User: A methionine on one of the target's loops lies against both contacting helices of my minibinder. The target is the bacterial hydrogenase isoenzymes formation protein HypC.

Target sequence: MCLGIPVPVTKILEGGFAEVKIGDTEKKINIAMVPDARVGDYLVLHAGFAITIISAEEAEKTYQMLEEIENGKEIKSIFG

Starting design: SIARRYLRQIRSLVRRLRRLVDEYEDADEETRRKIDRLIDEDIARMLQLREEIERNGASAEIKREERALLLEFRELLKEFWLKRLAQ

This is the structural model for those sequences.
């Protein structure tokens, strides 16, 4: 899949870049297409560029859907 | 003007992206791969055209129109992304 799961902006950098968190690492991403990005926004990435912004709410829904599919029983097992 | 000419090319990219995104959902695998490559090209060309407009000193009106087209382009890319997730 060329388009990835959305990743959160952790820091806005000068020169049209931002840092985003991908798994356990942070990566510098070109934000020329999304200059209005702010810390807390989520970015969809392609080839090292952020190509669109999605809301944190949309990103959270996406992550919840994936978590429920892969690990839906994990929350239940924590409690019992 | 030169900036206006680049702006017209951006409009053409947005129209092409709309068609590609609409076609994607019902396309066969070979056509989906072709659409992926064409969208990659559209993204690269959009970045190039935005640089050309900036380099050529665009009026406030052209910058406002460019921003509107960029926002439309980004919404189409979001729609495309959602369609890919739904596969």
């Amino acid at each position: 899949m060329c388009l990835g799961i959305p990743v959160p902006v952790t820091k806005i950098l000068e020169g049209g870049f931002a840092e985003v968190k991908i798994g356990d690492t942070e990566k510098k991403i070109n934000i020329a297409m999304v200059p209005d990005a702010r810390v807390g926004d989520y970015l969809v990435l392609h080839a090292g560029f952020a190509i669109t912004i999605i809301s944190a709410e949309e990103a959270e829904k996406t992550y919840q859907m994936l978590e429920e599919i892969e690990n839906g029983k994990e929350i239940k097992s924590i409690f019992g | 003007s030169i900036a206006r000419r680049y702006l017209r090319q951006i409009r053409s990219l947005v129209r092409r992206l709309r068609r590609l995104v609409d076609e994607y959902e019902d396309a066969d695998e070979e056509t989906r791969r072709k659409i992926d490559r064409l969208i990659d090209e559209d993204i690269a060309r959009m970045l190039q055209l935005r640089e050309e407009i900036e380099r050529n000193g665009a009026s406030a009106e052209i910058k406002r129109e460019e921003r509107a087209l960029l926002l439309e382009f980004r919404e189409l890319l979001k729609e495309f992304w959602l369609k890919r997730l739904a596969q």

How does the binder sit?

Expert: Its helices 2 and 3 flank that residue, the target's Met33, and cover strand residues including Phe49 and Ile51. The structures are models, and each effect on binding comes from a computed assessment of the interface rather than an experiment.

User: Is the L47I variant, altered in helix 2, a poorer binder than the starting design?

Expert: No, it is predicted to bind better, and it becomes the working design. Like the leucine, Ile47 rests against the target's Met33 and Phe49, while the binder's Asp40 fits closer to the target's His46. Branching nearer the backbone may suit this hydrophobic patch.

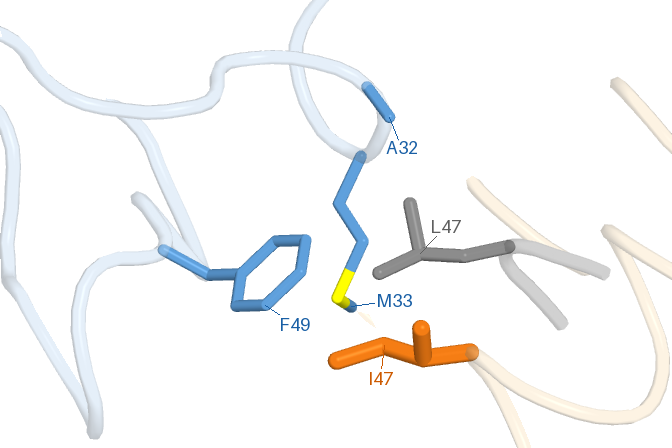
L47I beside the target's Ala32, Met33 and Phe49, with the old side chain gray, the new one orange and target residues blue. In every panel, a dashed line is a polar contact in that particular model; the text goes by what most predictions agree on, which may be fewer bonds.

User: Does L82F, in helix 3, damage the interface?

Expert: No, binding is predicted to benefit, so the working design takes it up. Leu82 has no steady partner, whereas the larger Phe82 reaches the target's Glu58. The binder's Asp36, Ile39 and Asp40 also settle against the target's Met1, though Asp40 eases away from His46. The gain may come from this broader coverage.

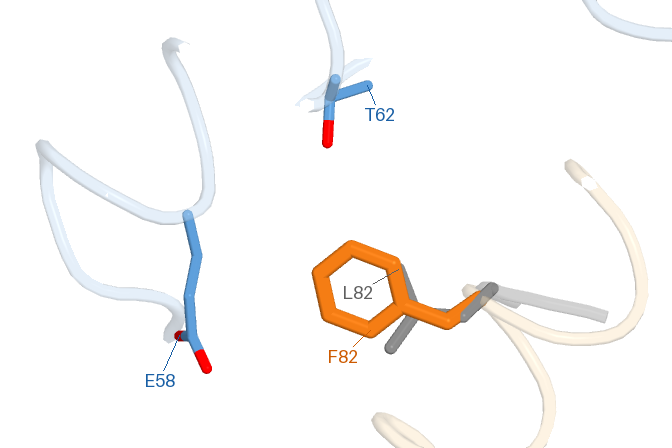
L82F with the target's Glu58 and Thr62.

User: Does the design with Q48E in helix 2 and W81F in helix 3 bind more strongly?

Expert: Yes, it is modelled as stronger, and both substitutions carry forward. Position 48 has no stable contact either way. Phe81 keeps the tryptophan's place among the target's Leu3, Pro6, Val44 and Thr62, giving up Ile54 and a hydrogen bond to the Gly4 backbone. The binder's Phe82 now meets Ile54, and its Leu77 reaches Thr52. A smaller ring may let the helix settle, but neither substitution can be credited separately.

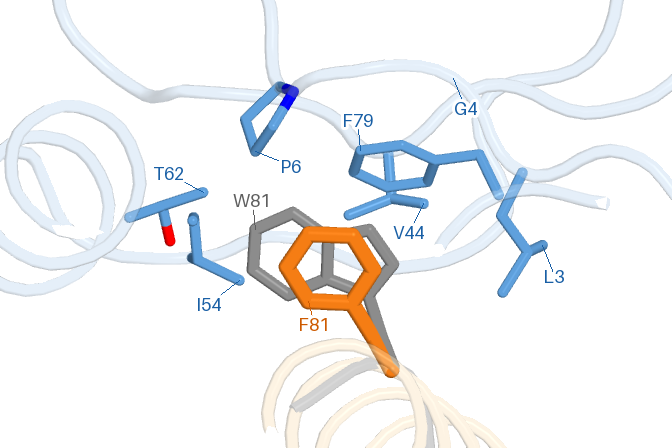
W81F among the target's Leu3, Gly4, Pro6, Val44, Ile54 and Thr62.

User: What does R50Q, in helix 2, do to affinity?

Expert: It sharply reduces predicted affinity, so Arg50 stays. The arginine hydrogen-bonds to the backbone of the target's Ala32, which the shorter glutamine may struggle to reach. The variant yields no reliable binding arrangement, so that explanation is tentative.

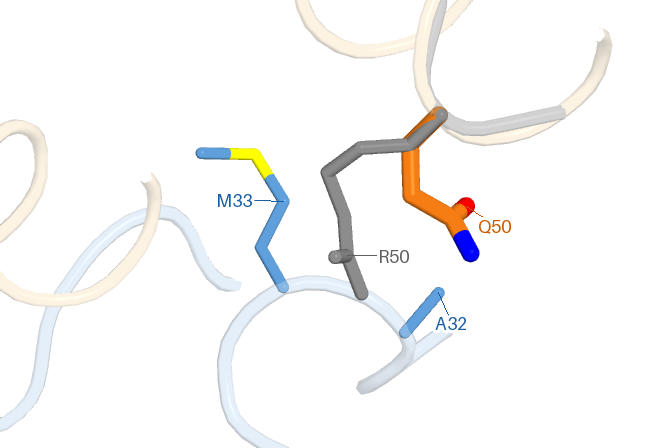
R50Q overlaid on the earlier design's pose, near the target's Ala32 and Met33.

User: Is the E51Q variant, one position along, a poorer binder?

Expert: No, it is computed to be about equivalent, and the working design is unchanged. Neither side chain holds a contact with the target, so the charge here seems to matter little.

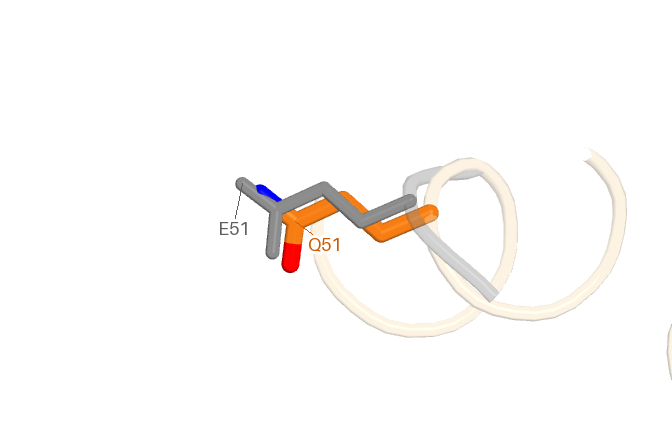
E51Q, with no target residue close enough to draw.

User: Does pairing R50Q with L77N, in helix 3, harm the interface?

Expert: No, predicted binding roughly holds, though the pair is not adopted. Gln50 only grazes the target's Ala32, Met33 and Phe49, while Asn77 keeps the leucine's partners, Ile51 and Thr52. The binder's Glu51 gains Phe49 and its Lys78 gains Thr52. However, its Asp40 loses a hydrogen bond to His46, and its Phe73 and Arg74 lose their hold on Met33. These shifts do not clearly explain why the pair fares so much better than R50Q alone.

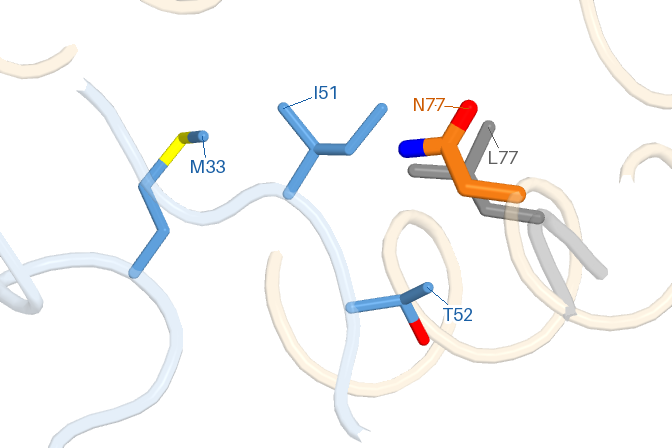
L77N with the target's Met33, Ile51 and Thr52.

User: Is the design with E23D in helix 1 and A44D in helix 2 a stronger binder?

Expert: No, it is predicted to be weaker and is set aside. Position 23 stays clear of the interface. Unlike the alanine, Asp44 hydrogen-bonds to the target's His46, but the binder's Asp40 loses its own bond there, and its Ile39 and Phe80 leave the target's Met1. The neighbouring carboxylates may compete for the histidine, although E23D could also contribute.

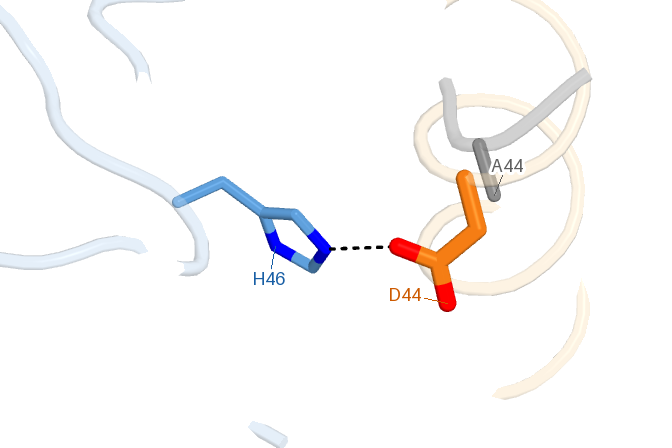
A44D beside the target's His46.

User: How does D40L, in helix 2, affect affinity?

Expert: It lowers the computed affinity, so Asp40 remains. Leucine still touches the target's Met1 and His46 but cannot make the aspartate's hydrogen bond to the histidine. The binder's Ile39 also loses Met1, and its Ile43 loses His46. A polar partner seems to suit this spot better.

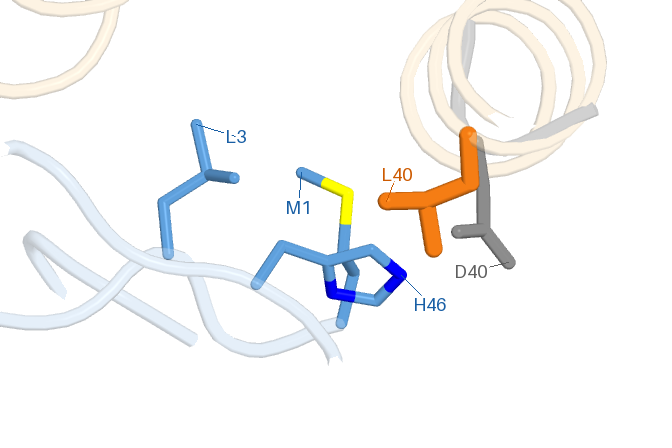
D40L with the target's Met1, Leu3 and His46.

User: Is the F82W variant, in helix 3, a poorer binder?

Expert: Yes, it is modelled as poorer, and Phe82 is kept. The tryptophan lies against the target's Glu58 instead of Ile54. The binder's Lys78 sits less closely against Glu58, and its Phe81 loses Leu3. Phenylalanine may be large enough to reach the surface without crowding its neighbours.

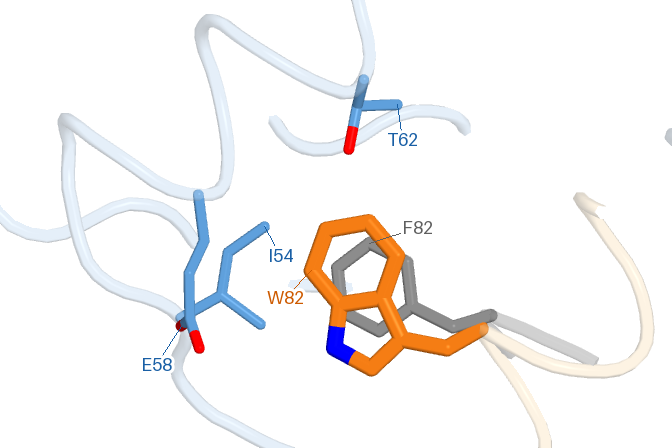
F82W near the target's Ile54, Glu58 and Thr62.

User: Does combining R50Q with F80A, in helix 3, damage the interface?

Expert: Yes, predicted binding suffers badly, and both are dropped. Gln50 merely brushes the target's Ala32 and Met33, and Ala80 is too short to replace the ring against Met1 and Leu3. The binder's Asp36 gains a hydrogen bond to the Met1 backbone, but the Asp40 bond to His46 and the Leu77 contact with Thr52 disappear. Since R50Q alone also fares badly, the cost of F80A is unclear.

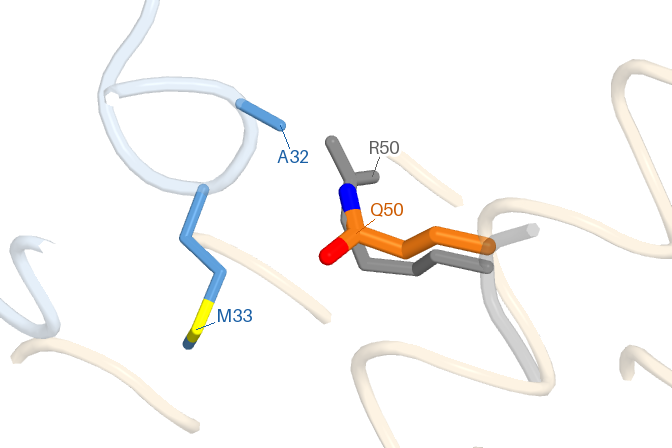
R50Q beside the target's Ala32 and Met33.

User: Is the I43A variant, in helix 2, stronger than the working design?

Expert: No, it is predicted to be far weaker and is not kept. Ile43 fits against the target's His46 and Ile51, which alanine hardly reaches. Although the binder's Asp40 draws closer to His46, its Ile39 and Phe80 lose Met1 and its Phe81 loses Leu3. The isoleucine probably fills a space that supports the surrounding packing.

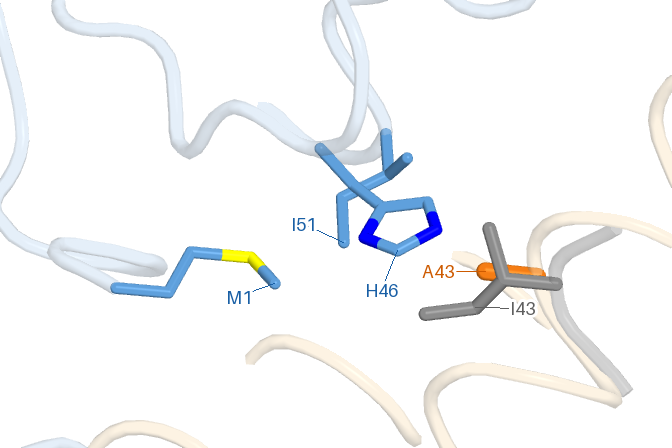
I43A with the target's Met1, His46 and Ile51.

User: What happens to affinity with R84K, near the end of helix 3?

Expert: Predicted affinity is essentially unchanged, and Arg84 stays. The arginine skims the target's Met1, Leu3 and the Ile78 to Gly80 loop, while lysine rests on Leu3. Either long, positively charged side chain appears acceptable at this edge.

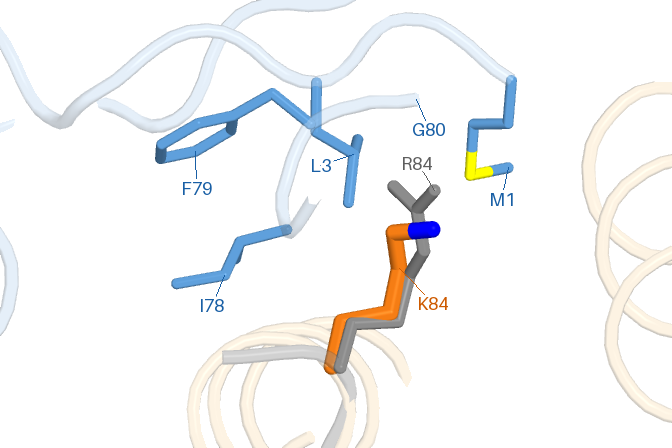
R84K near the target's Met1, Leu3, Ile78, Phe79 and Gly80.

User: Is the I39V variant, in helix 2, a poorer binder?

Expert: No, it is computed to be equivalent, leaving the working design as it is. Valine still touches the target's Met1, so the isoleucine's extra carbon seems dispensable.

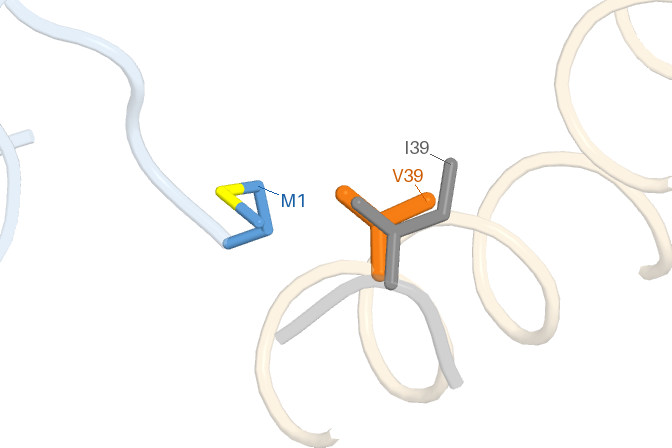
I39V beside the target's Met1.

User: Does I39L hurt the interface?

Expert: No, binding is expected to hold, and Ile39 again stays. Leucine meets the target's Met1 too, which suggests that this flexible terminal residue accepts several aliphatic shapes.

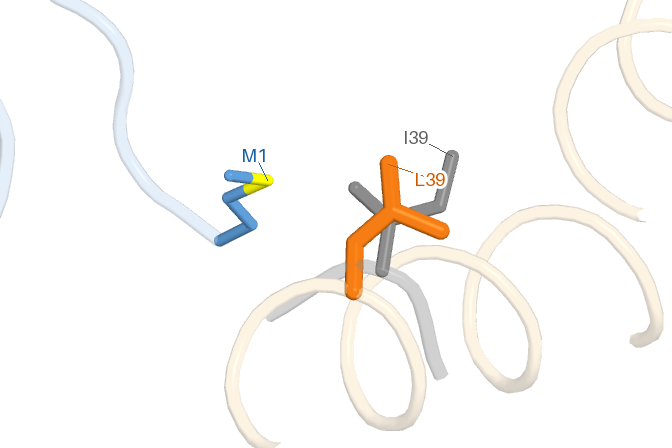
I39L beside the target's Met1.

User: Is the L85P variant, at the end of helix 3, a stronger binder?

Expert: No, it is modelled as much weaker, so Leu85 remains. Leucine nestles against the target's Thr62, Met65 and Ile78, and proline holds none of them. The binder shifts, bringing its Phe82 to the target's Val44 and taking its Asp36, Ile39 and Asp40 off Met1. Proline lacks a backbone hydrogen-bond donor, so helix distortion may compound the lost packing.

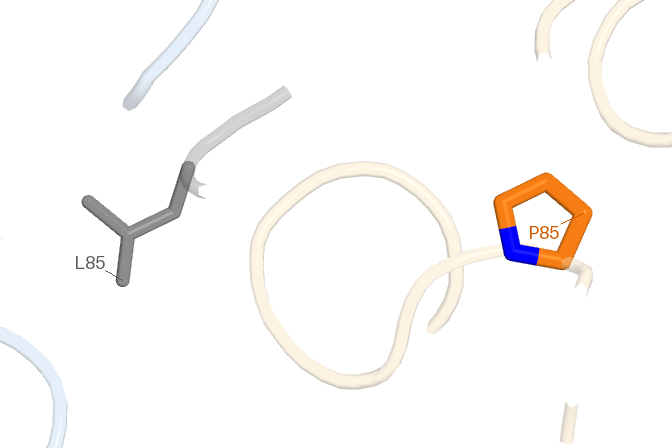
L85P with the old binder overlaid on the new pose and no target residue close enough to draw.

User: What does F81H, in helix 3, do to affinity?

Expert: It greatly reduces predicted affinity, and Phe81 is retained. Histidine keeps the target's Pro6 and Val44 and hydrogen-bonds to Thr62, but loses Leu3. The binder's Arg67 gains a salt bridge with the target's Asp36, and its Phe82 reaches Lys61 and Thr62, while its Ile39 and Asp40 leave Met1 and its Leu77 leaves Thr52. Burying a small polar ring in this largely hydrophobic pocket probably costs more than the new bonds repay.

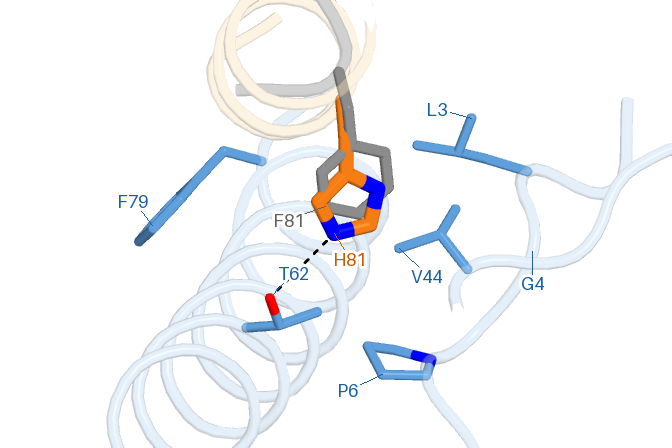
F81H among the target's Leu3, Pro6, Val44 and Thr62.

User: Is the L70F variant, earlier in helix 3, a poorer binder?

Expert: Yes, it is predicted to be far poorer and is discarded. Phenylalanine touches the target's Met33 as leucine does, but the binder's Arg50 loses its bond to the Ala32 backbone, and its Leu77 loses Thr52. The bulkier ring may wedge the binder away from the loop.

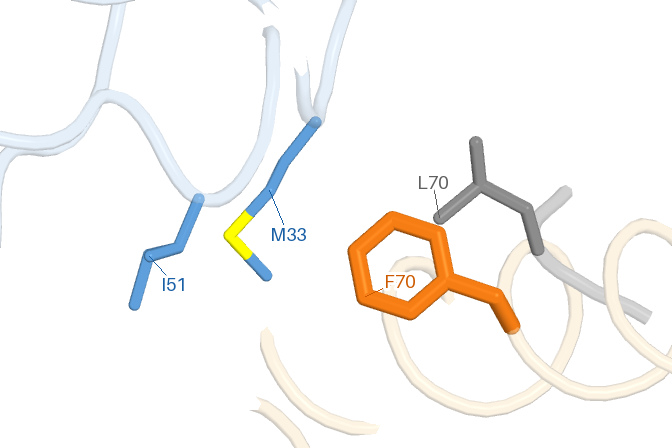
L70F with the target's Met33 and Ile51.

User: Does R74W, in helix 3, damage the interface?

Expert: Yes, computed binding suffers greatly, so Arg74 stays. The arginine hydrogen-bonds to the backbone of the target's Met33, forms a salt bridge with the target's Asp36 and lies along Val34 and Thr52, bonding to the latter through its own backbone. Tryptophan lacks the charge and flexible reach, which probably explains the loss, though the variant gives no dependable pose to inspect.

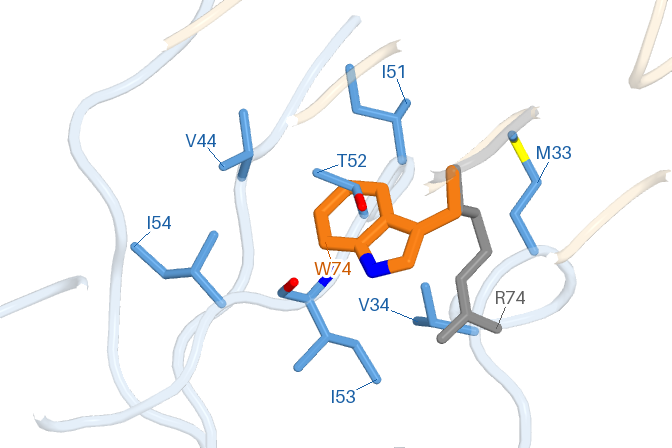
R74W overlaid on the earlier design's pose, near the target's Met33, Val34, Ile51 and Thr52.

User: Which design comes out best overall?

Expert: The one carrying L47I, Q48E, W81F and L82F. It is predicted to bind far better than the starting design, with a confidently modelled interface.

Final design: SIARRYLRQIRSLVRRLRRLVDEYEDADEETRRKIDRLIDEDIARMIELREEIERNGASAEIKREERALLLEFRELLKEFFFKRLAQ

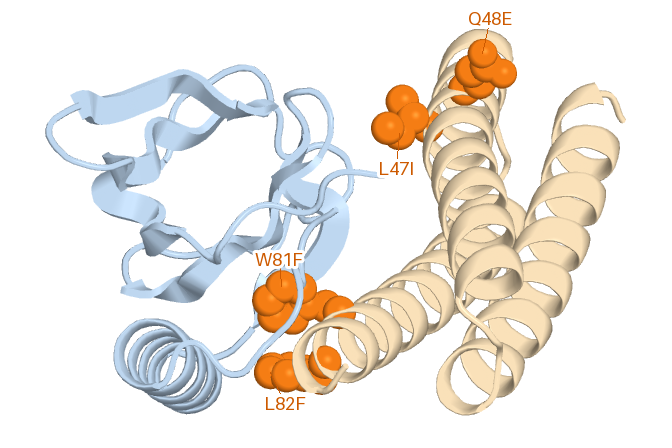
The whole final complex, with the target pale blue, the binder pale orange and side chains that differ from the start as orange spheres.

User: What does this target want from a binder?

Expert: The predictions favor closely fitted hydrophobic side chains. On helix 2, Ile43 covers the target's His46 and Ile51, and Ile47 covers Met33 and Phe49. On helix 3, Leu70 meets Met33, Phe81 fills the pocket by Leu3, Pro6 and Val44, Phe82 lies on Ile54, and Leu85 reaches Met65 and Ile78.

Around that core, they favor the binder's Arg74 for the target's Met33 backbone and Asp36, its Asp40 for His46, and generally its Arg50 for the Ala32 backbone, although glutamine there is tolerated alongside Asn77. Binder positions 39, 51 and 84 accept conservative substitutions.

They argue against trimming position 43 to alanine, adding bulk at 70 or going beyond phenylalanine at 82, and against leucine at 40, tryptophan at 74, histidine at 81 or proline at 85.